Engineer: The target is a putative bacterial DNA-binding protein of the MmcQ/YjbR family: MDGPEIQAAAMATARELPDVAHEFPFGPEHDVFKVVGRVFLMATEATGEPIITLKCDPDDSHELRRELPSITPGYHVNKKHWISVAAGPGLTPDLVHELVVDSYLLVVEGLARARRPVLPDHLRRLT

The starting antibody Fv, with heavy (HC) and light (LC) chains each numbered sequentially, is: VH: QVQLVESGAEVKKPGSSVKVSCKASGGPLLRFGISWVRQAPGRGLEWMGRFIFLNDAINYAQNFPGRVTITADKSTSTVYMELRSLTSDDTAVYYCARNRLSGVIDVWGQGTMVTVSS VL: AIRMTQSPSTLSASVGDRVTITCRASQTISNDLAWYQQKPGKAPKLLIYDASYLKSGVPSRFSGSGSGTEFTLTISSLQPDDFATYYCQQYYSGYPLTFGQGTRLEIK

In silico complex, binder last:
Amino acid sequence: MDGPEIQAAAMATARELPDVAHEFPFGPEHDVFKVVGRVFLMATEATGEPIITLKCDPDDSHELRRELPSITPGYHVNKKHWISVAAGPGLTPDLVHELVVDSYLLVVEGLARARRPVLPDHLRRLT
Amino acid sequence: QVQLVESGAEVKKPGSSVKVSCKASGGPLLRFGISWVRQAPGRGLEWMGRFIFLNDAINYAQNFPGRVTITADKSTSTVYMELRSLTSDDTAVYYCARNRLSGVIDVWGQGTMVTVSS
Amino acid sequence: AIRMTQSPSTLSASVGDRVTITCRASQTISNDLAWYQQKPGKAPKLLIYDASYLKSGVPSRFSGSGSGTEFTLTISSLQPDDFATYYCQQYYSGYPLTFGQGTRLEIK
Repeated sequence: MDGPEIQAAAMATARELPDVAHEFPFGPEHDVFKVVGRVFLMATEATGEPIITLKCDPDDSHELRRELPSITPGYHVNKKHWISVAAGPGLTPDLVHELVVDSYLLVVEGLARARRPVLPDHLRRLT
Repeated sequence: QVQLVESGAEVKKPGSSVKVSCKASGGPLLRFGISWVRQAPGRGLEWMGRFIFLNDAINYAQNFPGRVTITADKSTSTVYMELRSLTSDDTAVYYCARNRLSGVIDVWGQGTMVTVSS
Repeated sequence: AIRMTQSPSTLSASVGDRVTITCRASQTISNDLAWYQQKPGKAPKLLIYDASYLKSGVPSRFSGSGSGTEFTLTISSLQPDDFATYYCQQYYSGYPLTFGQGTRLEIK
């Protein structure tokens, strides 16, 4: 996948998730996706190439960054809990989909139970 | 988080086969694999093989030549391990465990006791 | 296959002690080593991976060190909850996964 394909796949996944808001806080080239006011996906070219930035479990981040060279600590975010994904070997649409869903669910888990979206069965099975 | 639920305990006769299932839920699987690890009573851990979801790759340990078959049903997130030609030396707890692509094992099932006796 | 040898086989210690368990590989495995804790009747639990990286949620009294062929797991101040058997595991690329034979940590 190239950078634009990664961003398009990530945003397509995000649009299918419950209670997602799509915002442009820094202009039309800086896409931010939120669930109940919390960011779970950002897309930008501020690094000089198209990237996405996602919340990630710290242990999963360590593994992903070891195995996939184009995955790095999150750009301008907490580097322990966030990753940035650029074009590189091993990036597939299915992997991008999984990473976006994981980020969304991690953010939802951080919400008070009463504020969490109602999740369809296929997402509930991942929690 | 990720849970691995194995099939129930089994009592088998020598010469027969056993097939243990491992159903995964509660987390991501595509970038992971399922390893099978056994532990005889009072003994250490012995890796048997693995299935990798990303590319359907299967790797086997060499100390079970021709006796182990690992299969998967990706639609149900279920991996199976079949051990053939059982002897009393195969009496053990059989764990399924989620492995990272590197080979680190980060989540374990509850274990399935398999007892081989006449 | 890469053989992993742990020492000691059994270790007795008191609460508050600093304990060290070693693991030796039959060839270099770089830093591709993990440590697991197993309590009786339970599945193993990952403590440390990549020789020295502490898994999230594991108490900071656990630490790992080493590279190449010799590795150590250290518990800086032993707690009653640390009574268990400990296993090292290598995952060097291109080799079957193998475990050390285990070290049983007993609390006096």

Analyst: Every structure and binding effect discussed here is predicted by computation, not measured.

Engineer: What does HC L30→Y + HC R100→K + HC L101→F + LC S56→H do in the first trial?

Analyst: Predicted affinity is lower, so the start remains the parent sequence. HC Y30 adds packing against target L95, and HC K100 trades packing on target D59 for a hydrogen bond to its backbone. HC F101 reaches target E67 but loses the backbone hydrogen bond to target E63, while LC H56 loses serine's side-chain bond to target D59. Those lost bonds may outweigh the gains.

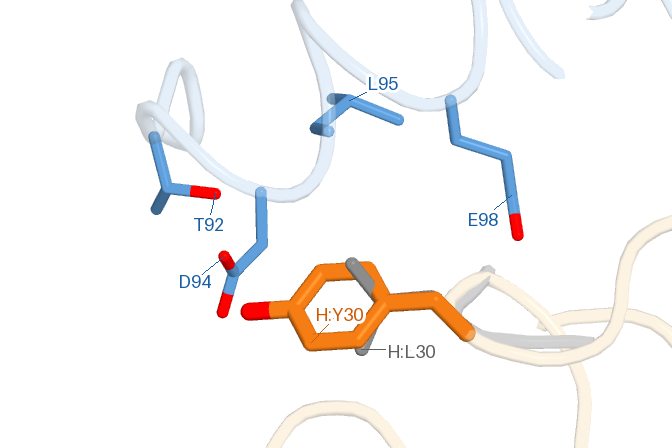
HC L30→Y near target D94, L95 and E98, with the old side chain gray, the new one orange and target residues blue. Here and below, any dashes link polar atoms that lie close in one sampled model; a bond that most other predictions lack is treated as absent in the text.

Engineer: And HC G27→P + HC L29→Y + HC R31→F + HC R100→P?

Analyst: The predicted effect is strongly negative, and the antibody cannot be placed reliably. In the parent sequence, HC R31 forms salt bridges with target D60, E98 and D102. Phenylalanine cannot form these, and the prolines could distort their loops, but no single cause is isolated.

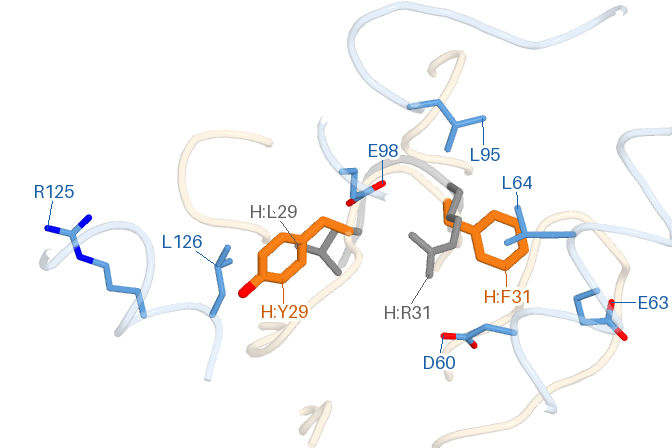
HC R31→F and HC L29→Y, with target D60, L64, L95 and E98.

Engineer: What about HC L29→H + HC L30→Y + HC R31→V + LC K55→H?

Analyst: It comes out behind in the prediction. HC H29 keeps the backbone bond to target E98, HC Y30 gains packing and a hydrogen bond to target D102, and LC H55 bonds to target D59. However, HC V31 retains only arginine's contact with target L64. Valine may be too small to compensate for the lost salt bridges and packing.

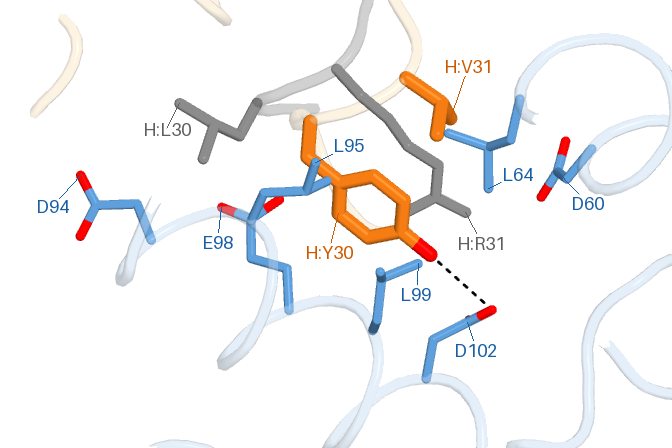
HC R31→V and HC L30→Y, with target D60, L64, E98 and D102.

Engineer: How does HC L30→H + LC K55→R fare?

Analyst: The pair is predicted to diminish binding. HC H30 keeps leucine's contacts with target D94 and E98, and LC R55, like lysine, only grazes target D59. The contacts do not explain the decline.

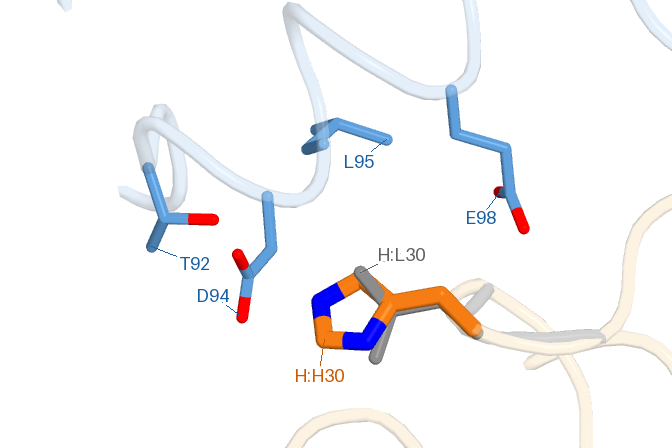
HC L30→H beside target D94, L95 and E98.

Engineer: And LC D50→T?

Analyst: It is predicted to be neutral and is not kept. Aspartate's hydrogen bond to target H62 and salt bridge with target R66 give way to packing against both. A new hydrogen bond from LC N31 to target R66 may help offset the loss.

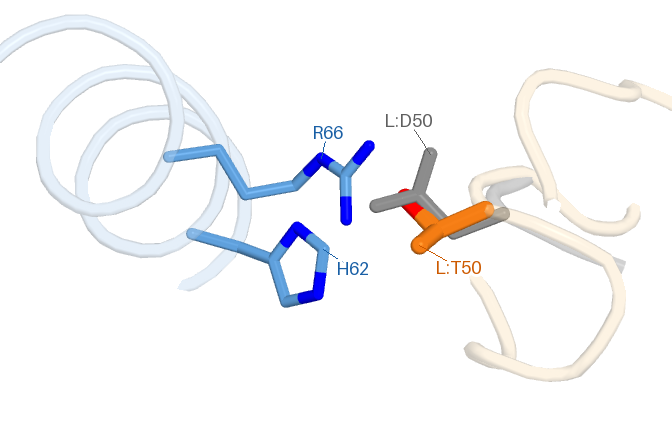
LC D50→T beside target H62 and R66.

Engineer: What happens with HC R100→M?

Analyst: Predicted affinity is higher, and this becomes the parent sequence. In CDR-H3, arginine lies against target D59 and E63 without forming a salt bridge to either. Methionine keeps the contact with target E63, while LC K55 now forms a salt bridge with target D59. Removing the arginine plausibly frees that acid for a better-placed partner.

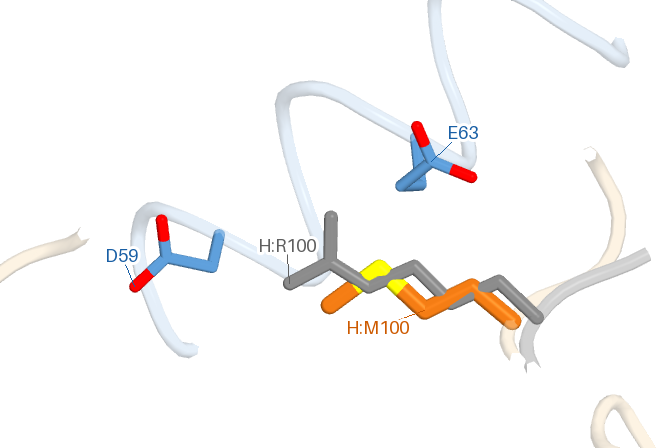
HC R100→M beside target D59 and E63.

Engineer: What does HC L29→P + HC S102→T do to that parent sequence?

Analyst: It is predicted to be highly deleterious. Proline has no amide hydrogen, which probably explains why HC P29 loses the backbone bond to target E98. HC T102 keeps its hydrogen bond to target E63 and adds packing, but LC D50 now sits near that same acid and may be repelled. Either mutation could contribute.

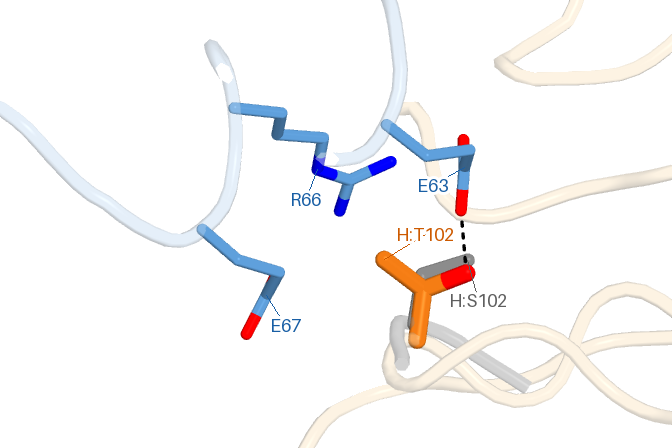
HC S102→T with target E63, R66 and E67.

Engineer: And HC P28→A + HC L30→H + LC D32→T + LC S56→R?

Analyst: Predicted affinity is far lower, with no dependable model of the complex. Threonine cannot reproduce the salt bridge from LC D32 to target R66, and the other mutations alter residues contacting target D59, D94, E98 and D102. Their separate effects are unknown.

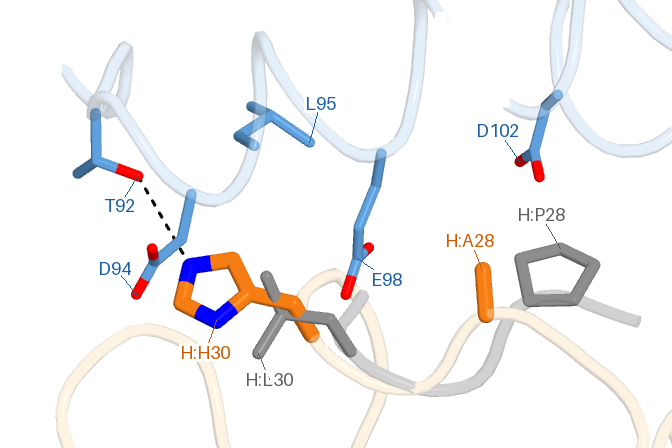
HC L30→H and HC P28→A near target D94, E98 and D102.

Engineer: What about HC P28→L?

Analyst: The predicted effect is negative. Leucine preserves proline's packing against target E98 and D102 and also reaches target L126. Small changes elsewhere run both ways, including lost packing between LC K55 and target D59, so the contacts offer no clear reason.

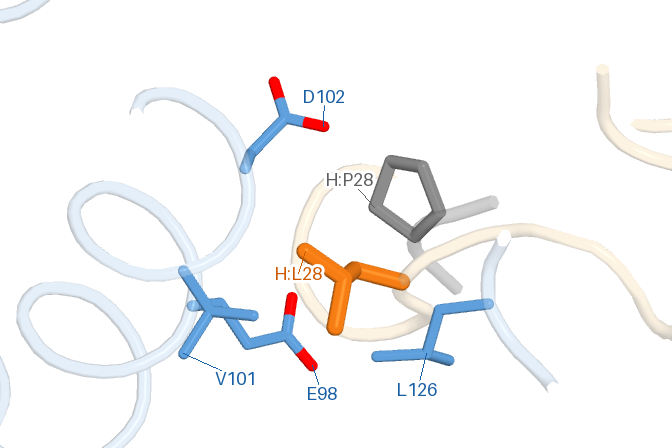
HC P28→L with target E98, D102 and L126.

Engineer: How does HC G26→E + HC L30→M + HC S102→T + LC Y91→D turn out?

Analyst: It falls far behind in the prediction, and its placement is too uncertain to read contacts from. In the parent sequence, HC G26 bonds backbone to backbone with target R125. Disturbing that geometry, or adding negative charge against a largely acidic surface, could be responsible.

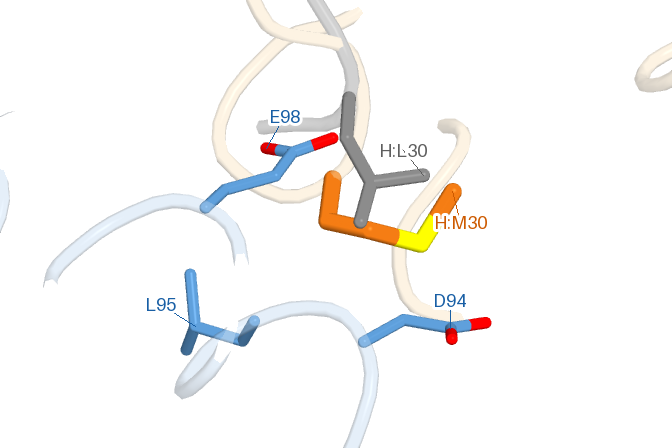
HC L30→M near target D94, L95 and E98.

Engineer: And LC D50→Y?

Analyst: This mutation is predicted to be deleterious. Tyrosine rests against target H62 and R66 and hydrogen-bonds to target E63, while LC N31 bonds to target R66. Aspartate's salt bridge disappears, but threonine loses it too without a penalty, so the ring's bulk is a likelier problem.

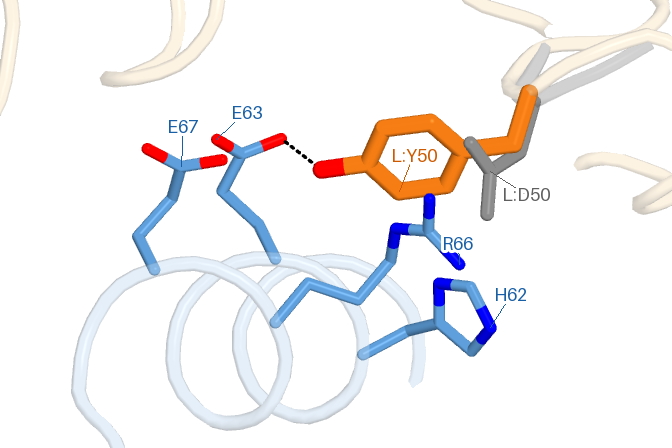
LC D50→Y with target H62, E63 and R66.

Engineer: What comes of HC G26→S + HC P28→L + HC M100→G + LC Y53→R?

Analyst: The combination is predicted to boost binding, and all of it enters the parent sequence. LC R53, in CDR-L2, keeps tyrosine's packing on target H62 and adds a hydrogen bond to it. The mutated HC positions lose their firm contacts, but HC L29 now packs against target E98 and HC V104 against target E63. Glycine may let CDR-H3 settle differently, though no mutation can be credited alone. HC P28→L, unfavorable by itself, may be outweighed or may behave differently here.

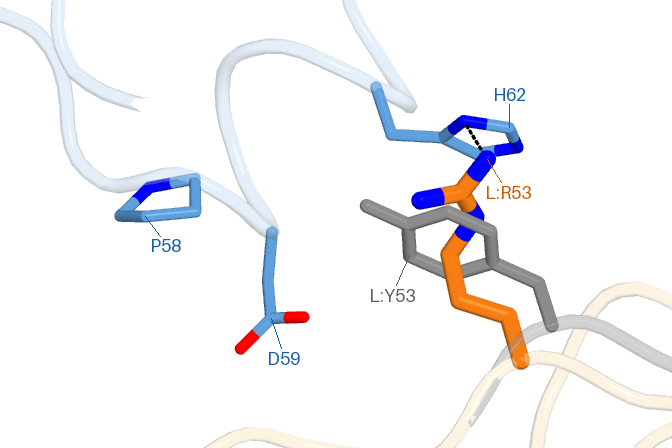
LC Y53→R near target P58, D59 and H62.

Engineer: And HC L30→I + HC F32→E + HC L54→F + HC S102→G?

Analyst: That set is predicted to diminish binding sharply, and no trustworthy arrangement emerges. Glycine removes the HC S102 hydroxyl that bonds to target E63, and HC E32 could bring a negative charge close to target D60. Both are plausible liabilities, but the hydrophobic swaps may matter too.

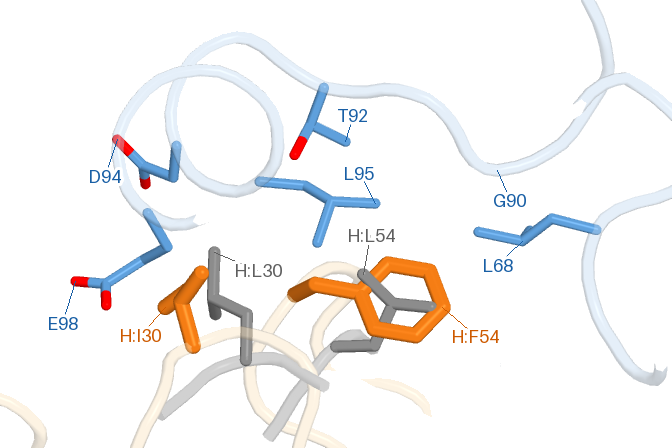
HC L30→I and HC L54→F near target L68, G90, D94 and L95.

Engineer: What about HC R31→F + HC V104→T?

Analyst: It comes out ahead in the prediction and becomes the parent sequence. HC F31 gives up arginine's salt bridges and lies against target E67, L68 and L95, where the leucines suit an aromatic ring. HC T104 replaces valine's packing on target E63 with a hydrogen bond. The antibody shifts, bringing HC Q1 onto target D57, D60 and R125 and breaking the salt bridge between LC D32 and target R66. The mutations are not tested separately, but HC R31→F also appears in the second trial, so its setting probably matters.

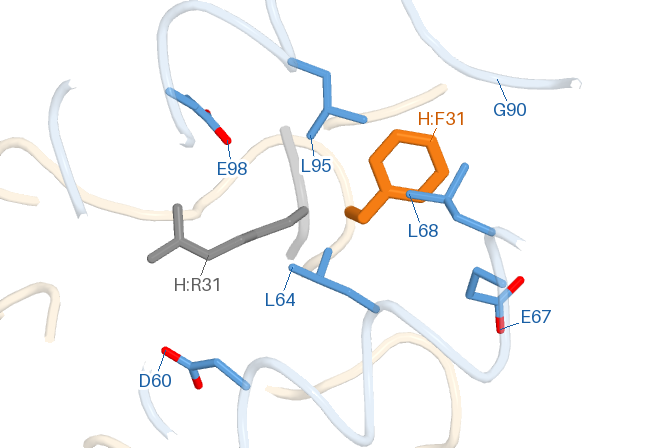
HC R31→F with target D60, E67, L68, L95 and E98.

Engineer: Which design is best overall?

Analyst: That last one, which is far ahead of the start in the prediction and has a confidently modelled interface. It carries HC G26→S + HC P28→L + HC R31→F + HC R100→G + HC V104→T + LC Y53→R.

Its sequence is: VH: QVQLVESGAEVKKPGSSVKVSCKASSGLLLFFGISWVRQAPGRGLEWMGRFIFLNDAINYAQNFPGRVTITADKSTSTVYMELRSLTSDDTAVYYCARNGLSGTIDVWGQGTMVTVSS VL: AIRMTQSPSTLSASVGDRVTITCRASQTISNDLAWYQQKPGKAPKLLIYDASRLKSGVPSRFSGSGSGTEFTLTISSLQPDDFATYYCQQYYSGYPLTFGQGTRLEIK

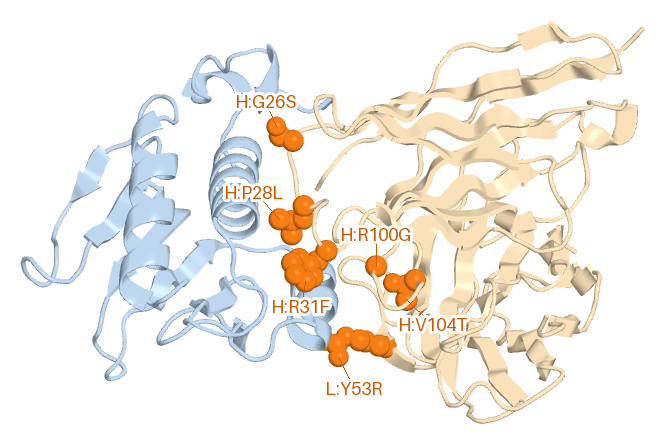
The final complex, with the target pale blue, the binder pale orange and side chains that differ from the start as orange spheres.

Engineer: So what does this target want from a binder?

Analyst: The predictions favor a hydrophobic CDR-H1, with HC L28 against target L99 and nearby acids, HC L30 against target D94 and L95, and HC F31 against target L68 and L95. The backbone at HC 29 and 30 should stay free to bond to target E98. In CDR-H3, they favor an uncharged HC 100 and small hydroxyl side chains at HC 102 and 104, facing target E63.

Charge appears most useful where it has a direct partner: HC R98 with target D60, LC K55 with target D59, and LC D50 with target R66, although threonine is tolerated at LC 50. LC Y49 and LC S56 add hydrogen bonds to target D59, and LC R53 covers target H62.

The predictions disfavor tyrosine at LC 50. With less certainty, because the evidence comes from combinations, they also argue against replacing HC L30, putting new prolines in the contacting loops, and adding acids near the target's own.